Interviewer: The target is a phage tail protein from Chloroflexota, possibly one domain of it: MPRFTFDSLADPQVVHHFALEVQGIEEATFTEASGFGNSHEVIEHRETGKGGRQFVSKQPGNLKWDDIILKRGVTSSTQLYDWRQQVVDGQMDQARKSGSVVFYDARNQEITRVNFVRGWPSKWKQSDVKTTDNNALIEEVTISHEGILRA

The starting minibinder is: SSEIIDKVLKELSNLISADIKLATAIQKDPELKKKISKEDLDDFFEKLHDIEEKIIDALDEIEDEEEFEKALKEFIKQLKDLFKDLIDKLKNN

Computed backbone of the complex, before any changes:
């Protein structure tokens, strides 16, 4: 009798959490992540064909990488804030880093990772907290970068 | 051929991942952190950043497949050497 498992059905793996692996950041686990993509600008070129008819052709323009956005509940660590402060202080040679975002399942096993190049925190924010609200305090960092090299 | 280039690109990505994983594991572990100076670890990251930047440049600028394959294979050697150098420092300390 053949053995049958969920893996043999090619079920998609479920991402549970994310880690940021980058120089100078030791505690970096996140519950939300987005922005792992790119696009080209679309350049329209008006051309005149045979008989003087105009038509529009489309050509790729500049490649643009989406910013990576990572969110977590606030911890006692200031490392993401300190990294953002390097940018605020204009210390871009120090601030630009290569690293990875690692995707984990619920058993804390690595599913996959993406490697980003020359990443820097272009935005940092912390949600407001009111003593009358039930909202969790959320820390968000936006990482601008110059490319993703996938494994 | 494009099959060979795809295989080389996958190996390249896996080596970058291994380098990042090794260096970030060292910085998180108090015992490993004692074996590698901050200056040496920062130098490792700088060298990795330089190699990655050259890879991006090669992807943009090299059109000849044979030249591209040769460049990628050289980057693979550099990433392996970088990994080995860091491992050797761990063993020697």
């Amino acid at each position: 009798m053949p053995r049958f498992t969920f893996d043999s059905l090619a079920d998609p793996q479920v991402v549970h959490h994310f880690a940021l692996e980058v120089q100078g950041i030791e505690e970096a686990t996140f519950t939300e992540a987005s922005g792992f993509g790119n696009s080209h600008e679309v350049i329209e070129h008006r051309e005149t064909g045979k008989g003087g008819r105009q038509f529009v052709s489309k050509q790729p323009g500049n490649l643009k990488w989406d910013d990576i956005i990572l969110k977590r509940g606030v911890t006692s660590s200031t490392q993401l804030y300190d990294w953002r402060q390097q940018v605020v202080d204009g210390q871009m040679d120090q601030a630009r880093k290569s690293g990875s975002v690692v995707f984990y399942d619920a058993r804390n096993q690595e599913i996959t990772r993406v490697n980003f190049v020359r990443g820097w925190p272009s935005k940092w924010k912390q949600s407001d907290v009111k003593t009358t609200d039930n909202n969790a305090l959320i820390e968000e960092v936006t990482i601008s970068h110059e490319g993703i090299l996938r494994a | 051929s494009s099959e060979i280039i795809d295989k080389v690109l996958k190996e390249l990505s896996n080596l970058i991942s291994a380098d990042i994983k090794l260096a970030t594991a060292i910085q998180k572990d108090p015992e490993l952190k004692k074996k590698i100076s901050k200056e040496d670890l920062d130098d490792f990251f700088e060298k990795l950043h330089d190699i990655e930047e050259k890879i991006i440049d090669a992807l943009d600028e090299i059109e000849d497949e044979e030249e591209f394959e040769k460049a990628l294979k050289e980057f693979i050697k550099q990433l392996k050497d970088l990994f080995k150098d860091l491992i050797d420092k761990l063993k020697n300390n």

All structures and binding outcomes here are computed, and would take experiments to confirm.

What happens with the swap E52M?

Designer: The binder's Glu52 hydrogen-bonds to the target's Ser98 and rests against its Val117. With methionine the design ranks higher and becomes the working design. Met52 touches both residues without the hydrogen bond, so a flexible, nonpolar chain probably suits this spot better than a charged one.

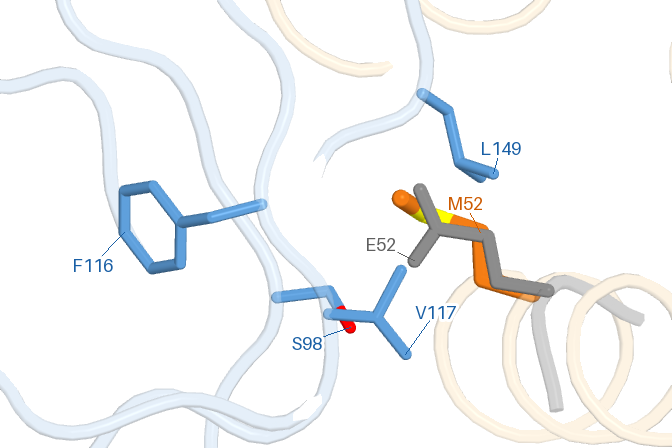
E52M is shown with the old side chain gray, the new one orange, and target Ser98, Phe116, Val117 and Leu149 blue. The close-ups each come from a single predicted structure, whose polar contacts are dashed; the text follows the consensus of the predictions, so the two can differ.

Interviewer: What about K10V with F45V?

Designer: Binder Lys10 lies against target Ala151, and binder Phe45 against target Gln23. The pair ranks far lower, with no reliable bound structure, and is dropped. Valine may be too short to replace the ring, and it favors helices less, but either swap could be responsible.

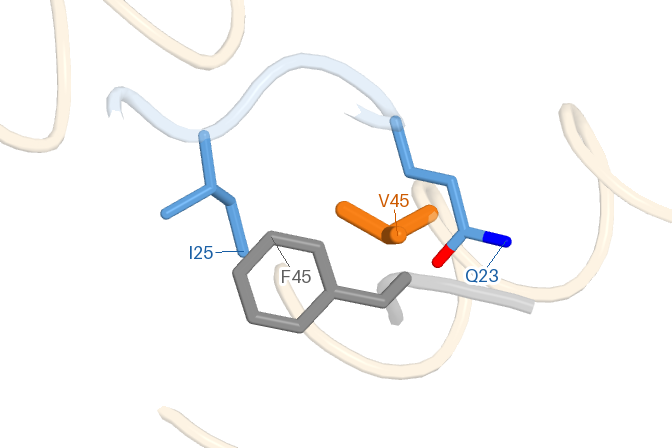
F45V is shown near target Gln23 and Ile25.

Interviewer: And I56L?

Designer: The binder's Ile56 touches target Val117 and Leu149. Predicted binding is essentially unchanged, so isoleucine stays. Leucine keeps Val117 and trades Leu149 for target Glu146 and Gly147, while binder Ile20 loses touch with target Glu21. The gains and losses seem to cancel.

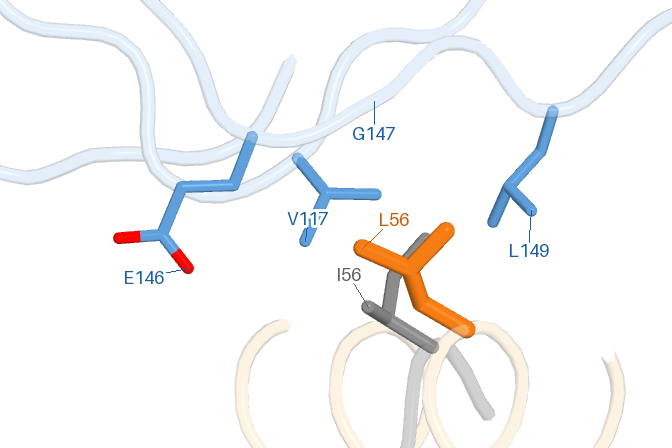
I56L is shown with target Val117, Glu146, Gly147 and Leu149.

Interviewer: How do F45I and E53Y fare?

Designer: Binder Phe45 meets target Gln23, and binder Glu53 forms a salt bridge with target Arg118. This variant badly underperforms in silico and is set aside. It has no dependable pose to inspect, though losing the ring, the salt bridge or both could explain the result.

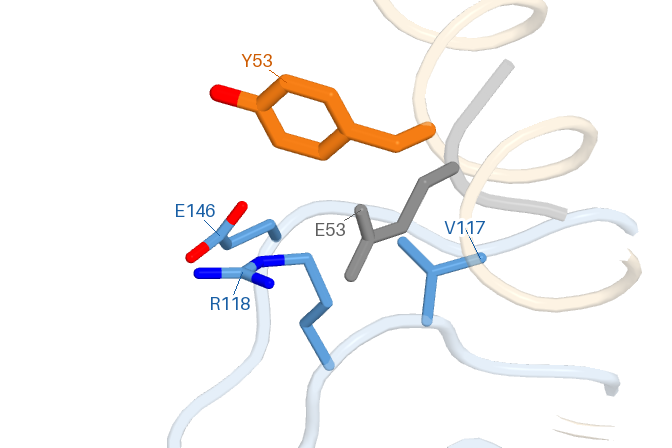
E53Y is shown near target Val117, Arg118 and Glu146.

Interviewer: What does K21W do?

Designer: The binder's Lys21 forms a salt bridge with target Glu110 while lying against the similarly charged target Arg113. The ranking hardly moves, and lysine stays. Tryptophan only grazes target Glu21 and Arg113, and the backbone of binder Ser13 gains a hydrogen bond to target Asn115. Removing an attraction and a repulsion together may leave little net change.

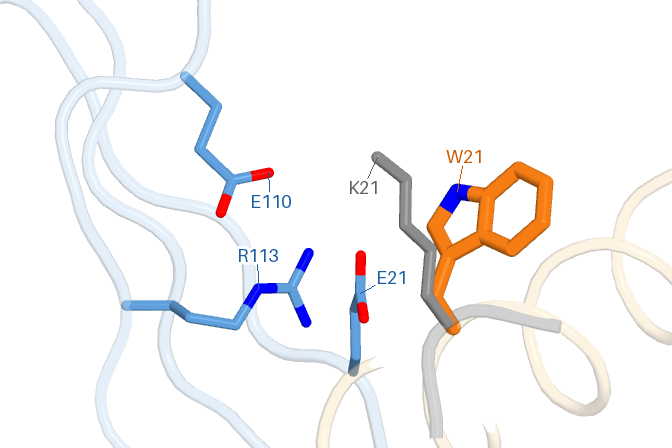
K21W is shown with target Glu21, Glu110 and Arg113.

Interviewer: What about E53Q with I56N?

Designer: Binder Glu53 pairs with target Arg118, and binder Ile56 sits on target Val117 and Leu149. Predicted binding is improved, and both swaps enter the working design. Gln53 stays against Arg118, now with a hydrogen bond, while Asn56 keeps Val117 and bonds to the backbone of target Glu146. Neutral amides seem to suit this partly polar patch, though their contributions can't be separated.

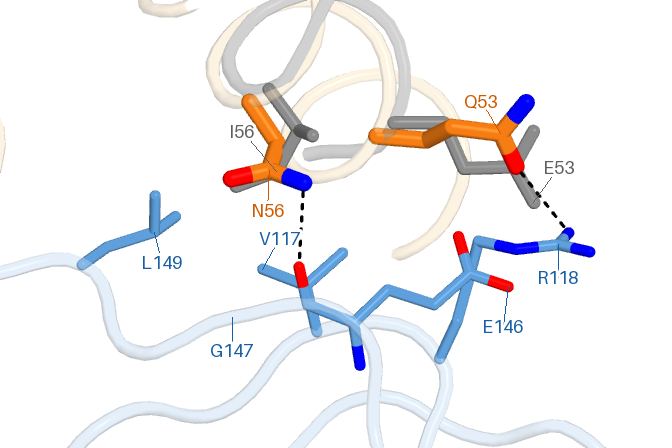
I56N and E53Q are shown with target Val117, Arg118, Glu146 and Leu149.

Interviewer: And M52R?

Designer: The binder's Met52 now rests on target Ser98 and Leu149. Arginine ranks far lower, so methionine remains. No trustworthy pose emerges, but a bulky, charged group plausibly fits poorly beside the target's nonpolar Val117 and Leu149.

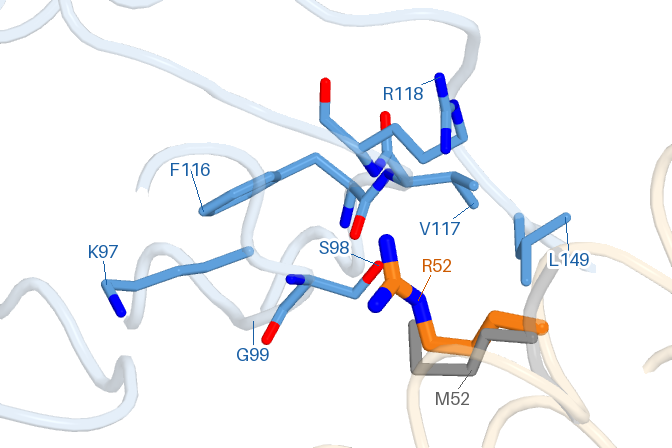
M52R is laid onto the earlier design's pose, near target Ser98, Val117 and Leu149.

Interviewer: What comes of K21R with F45W?

Designer: Binder Lys21 pairs with target Glu110 near target Arg113, and binder Phe45 touches target Gln23. The combination outperforms the working design in silico and replaces it. Arg21 keeps the salt bridge and leans on Arg113, while Trp45 spans target Val22 and Gln23. Elsewhere, binder His49 gains contact with target Ser98, and binder Thr24 loses Val22. The larger ring may cover the target's loop better, but neither swap can be credited alone.

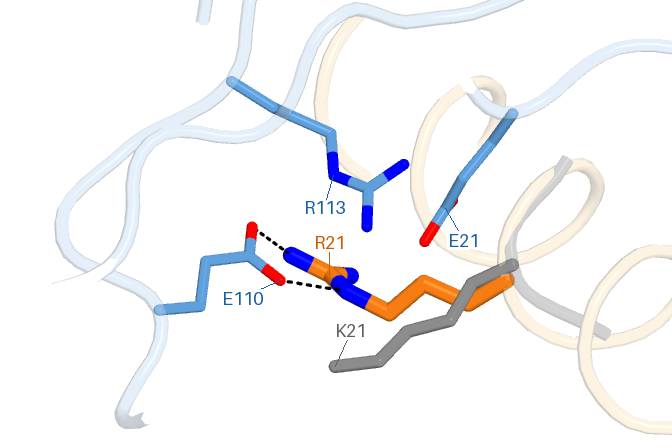
K21R is shown with target Glu21, Glu110 and Arg113.

Interviewer: How about N14H and E46Q?

Designer: The binder's Asn14 and Glu46 only brush target Ala151 and Gln23, respectively. The variant ranks about level and isn't kept. Neither new residue holds a lasting contact, which suggests these positions are peripheral.

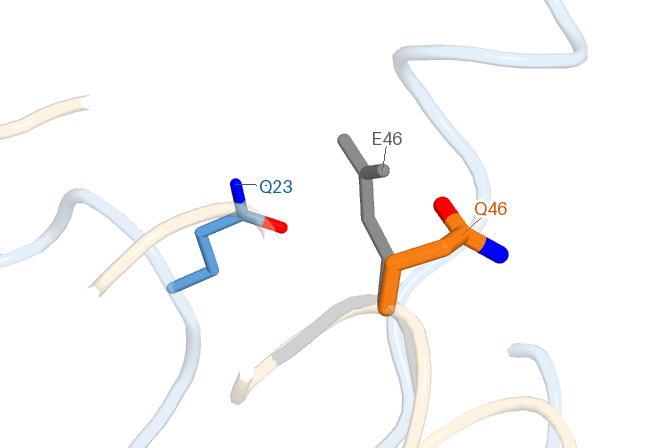
E46Q is shown near target Gln23.

Interviewer: What happens with R21F?

Designer: Binder Arg21 pairs with target Glu110 and lies along target Arg113. Predicted binding is sharply reduced, so arginine stays. The variant has no reliable pose. Losing the salt bridge may matter, yet tryptophan loses it harmlessly in the earlier design, so the contacts don't fully explain this drop.

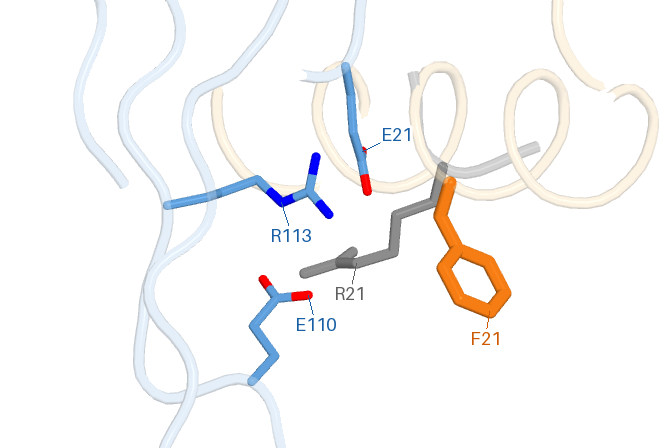
R21F is laid onto the earlier design's pose, near target Glu21, Glu110 and Arg113.

Interviewer: And R21L together with Q27R?

Designer: Binder Arg21 has the same partners, and binder Gln27 hydrogen-bonds to the backbone of target Val22, Gly24 and Ile25. This round ranks far lower and is discarded. Leu21 touches target Arg113 but forms no salt bridge. Arg27 loses the Gly24 bond and meets target Glu26, which binder Lys28 no longer touches. Those losses may outweigh a new hydrogen bond between binder Thr24 and target Glu21.

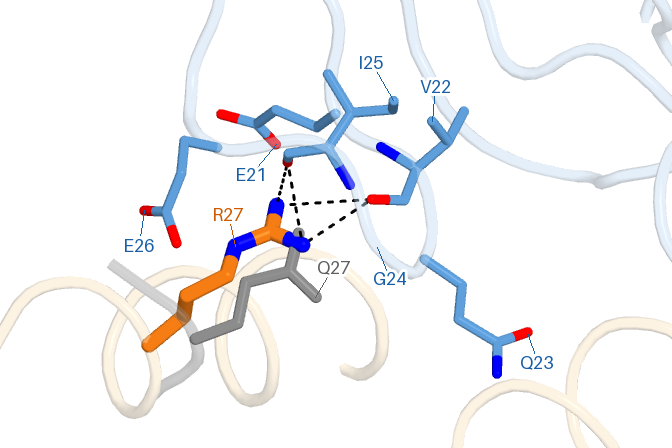
Q27R is shown with target Val22, Gly24, Ile25 and Glu26.

Interviewer: What do S17D and Q53E give?

Designer: The binder's Ser17 hydrogen-bonds to target Asn115, and its Gln53 to target Arg118. The pair underperforms in silico, so neither is adopted. Asp17 keeps the Asn115 bond and touches target Arg113, and Glu53 restores the salt bridge. These contacts look favorable and don't explain the result, although drawing charged groups away from water may carry a cost.

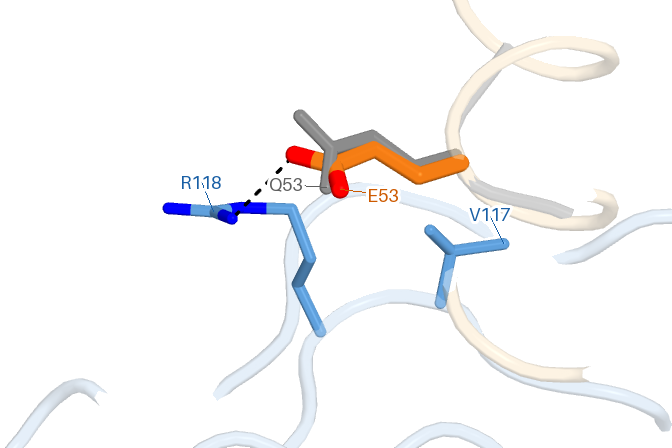
Q53E is shown with target Val117 and Arg118.

Interviewer: What about R21K with T24I?

Designer: Binder Arg21 contacts target Glu110 and Arg113, and binder Thr24 rests on target Glu21. Predicted binding is reduced, and the working design stands. Both replacements keep those partners, but binder Lys28 loses target Glu26. Isoleucine may suit an acidic neighbor less well, or lysine may fit less snugly; the cause is unresolved.

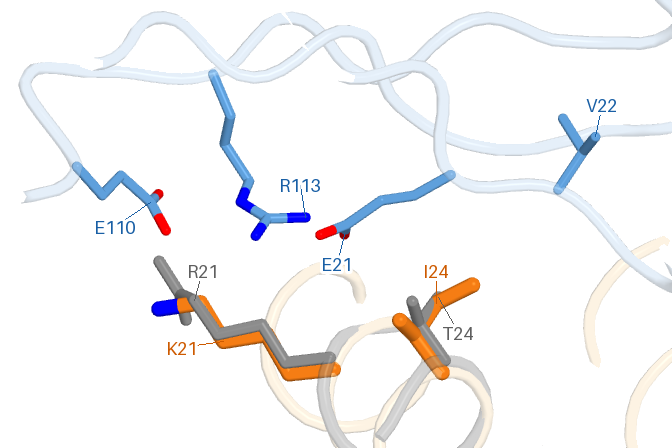
R21K and T24I are shown with target Glu21, Val22, Glu110 and Arg113.

Interviewer: How do S13N and D42N compare?

Designer: Binder Ser13 bonds to the backbone of target Ala151, and binder Asp42 to target Gln23. The ranking is much the same, and the swaps aren't kept. Asn13 bonds to target Asn115 instead, while touching target Arg150 and Ala151. Asn42 preserves the Gln23 bond, which apparently needs no charge.

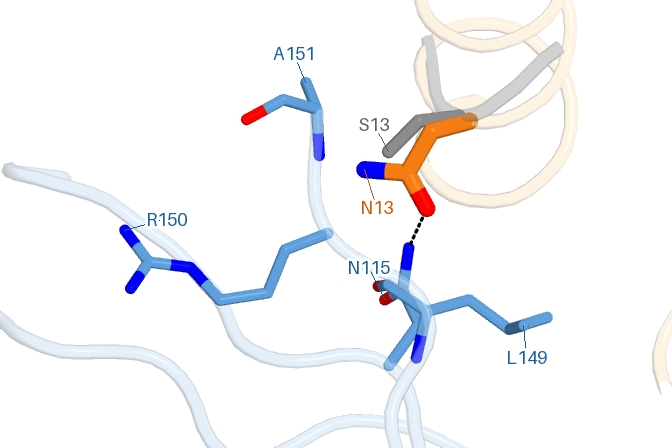
S13N is shown with target Asn115, Arg150 and Ala151.

Interviewer: And N56S?

Designer: The binder's Asn56 touches target Val117 and bonds to the backbone of target Glu146. Serine leaves predicted binding about unchanged, so asparagine stays. Ser56 retains only the Val117 contact, suggesting that the backbone bond adds little.

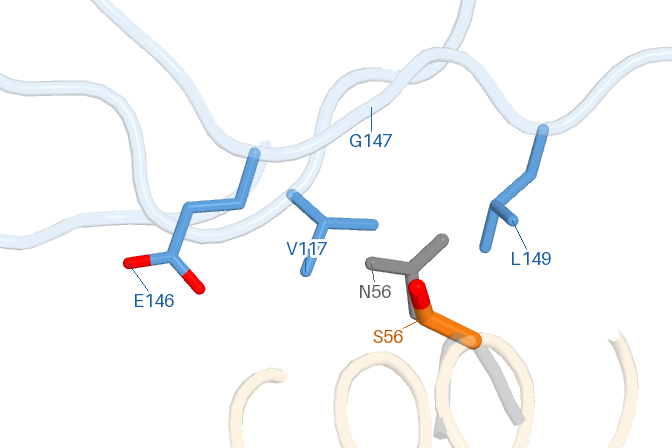
N56S is shown with target Val117, Glu146, Gly147 and Leu149.

Interviewer: What follows from N14S and Q27E?

Designer: Binder Asn14 skims target Ala151, while binder Gln27 bonds to the target's backbone at Val22, Gly24 and Ile25. The variant ranks lower and is dropped. Ser14 has no stable contact, and Glu27 merely grazes the loop. Glutamate lacks glutamine's amide hydrogens and cannot donate to backbone carbonyls, which makes it the likelier cause, though it isn't tested alone.

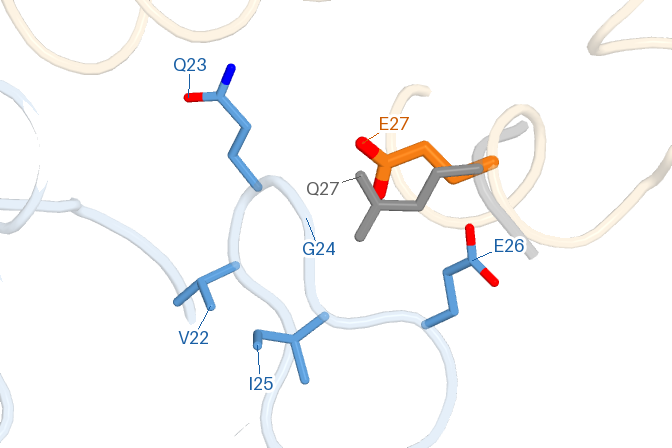
Q27E is shown beside target Val22 through Glu26.

Interviewer: What about H49F with N56I?

Designer: Binder His49 nestles among target Arg96, Lys97, Ser98 and Arg118, hydrogen-bonding to both the side chain and backbone of Ser98. Binder Asn56 meets target Val117 and Glu146. Predicted binding is greatly reduced, and neither swap is kept. Phe49 touches only Ser98, Ile56 only Val117, and binder Gln53 loses Arg118. Since position 56 tolerates other changes, I suspect the loss of histidine's polar network.

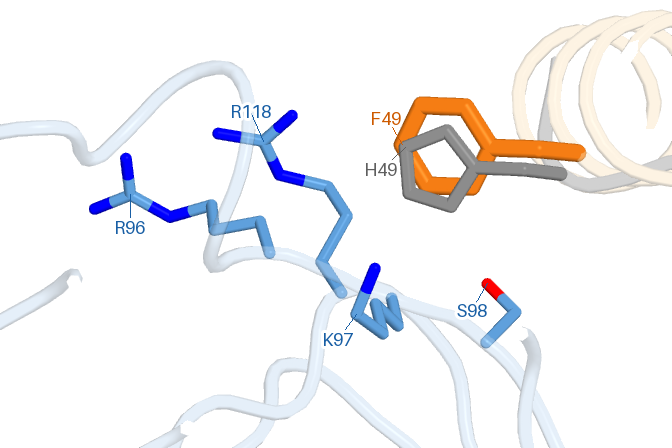
H49F is shown with target Arg96, Lys97, Ser98 and Arg118.

Interviewer: And K28L with M52F?

Designer: Binder Lys28 lies against target Glu26, and binder Met52 against target Ser98, Val117 and Leu149. The pair underperforms heavily in silico and is rejected. Without a credible pose the reason is uncertain: a rigid ring may not fit where methionine bends, or leucine may be a poor neighbor for Glu26.

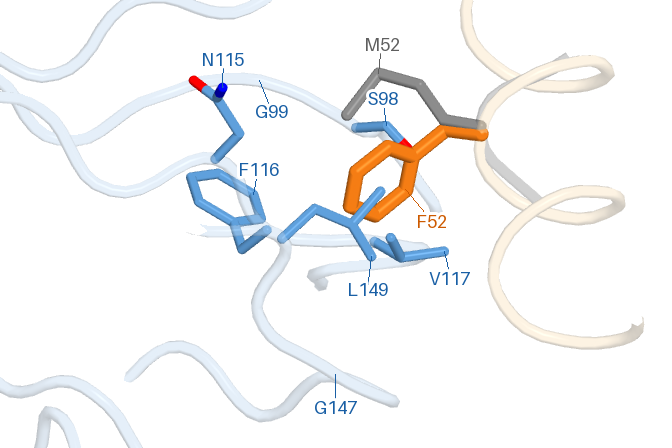
M52F is laid onto the earlier design's pose, near target Ser98, Val117 and Leu149.

Interviewer: Which design is best overall?

Designer: The one carrying K21R, F45W, E52M, E53Q and I56N. It ranks far higher than the start, and its interface is predicted with confidence: SSEIIDKVLKELSNLISADIRLATAIQKDPELKKKISKEDLDDFWEKLHDIMQKINDALDEIEDEEEFEKALKEFIKQLKDLFKDLIDKLKNN

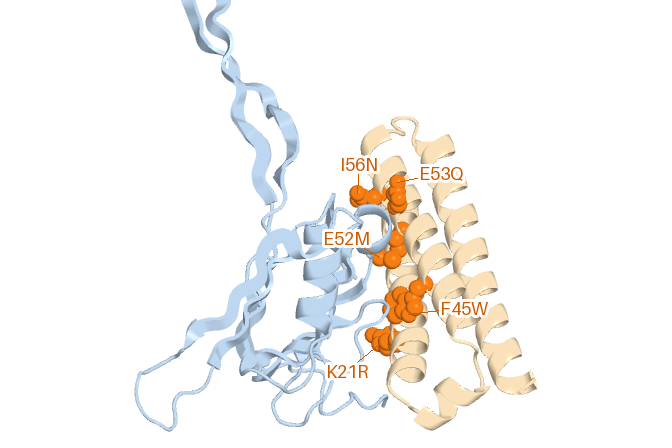
The final complex is shown with the target pale blue, the binder pale orange, and side chains that differ from the start as orange spheres.

Interviewer: What does this target want from a binder?

Designer: On the binder's first helix, the predictions favor Gln27, whose amide bonds to the target's loop backbone from Val22 to Ile25, and Arg21, which reaches target Glu110. Small polar residues at 17 and 24 accompany them.

On the third helix, they favor a large aromatic at 45 over target Val22 and Gln23, histidine at 49 bonding to target Ser98, and flexible, nonpolar methionine at 52 against target Val117 and Leu149. Neutral glutamine at 53 appears to suit target Arg118. Binder positions 13, 14, 42, 46 and 56 look more forgiving.

Many swaps come in pairs, so individual blame is tentative. With that caution, the predictions argue against small branched residues at 45, phenylalanine at 21, 49 or 52, and charge at 27 or 52.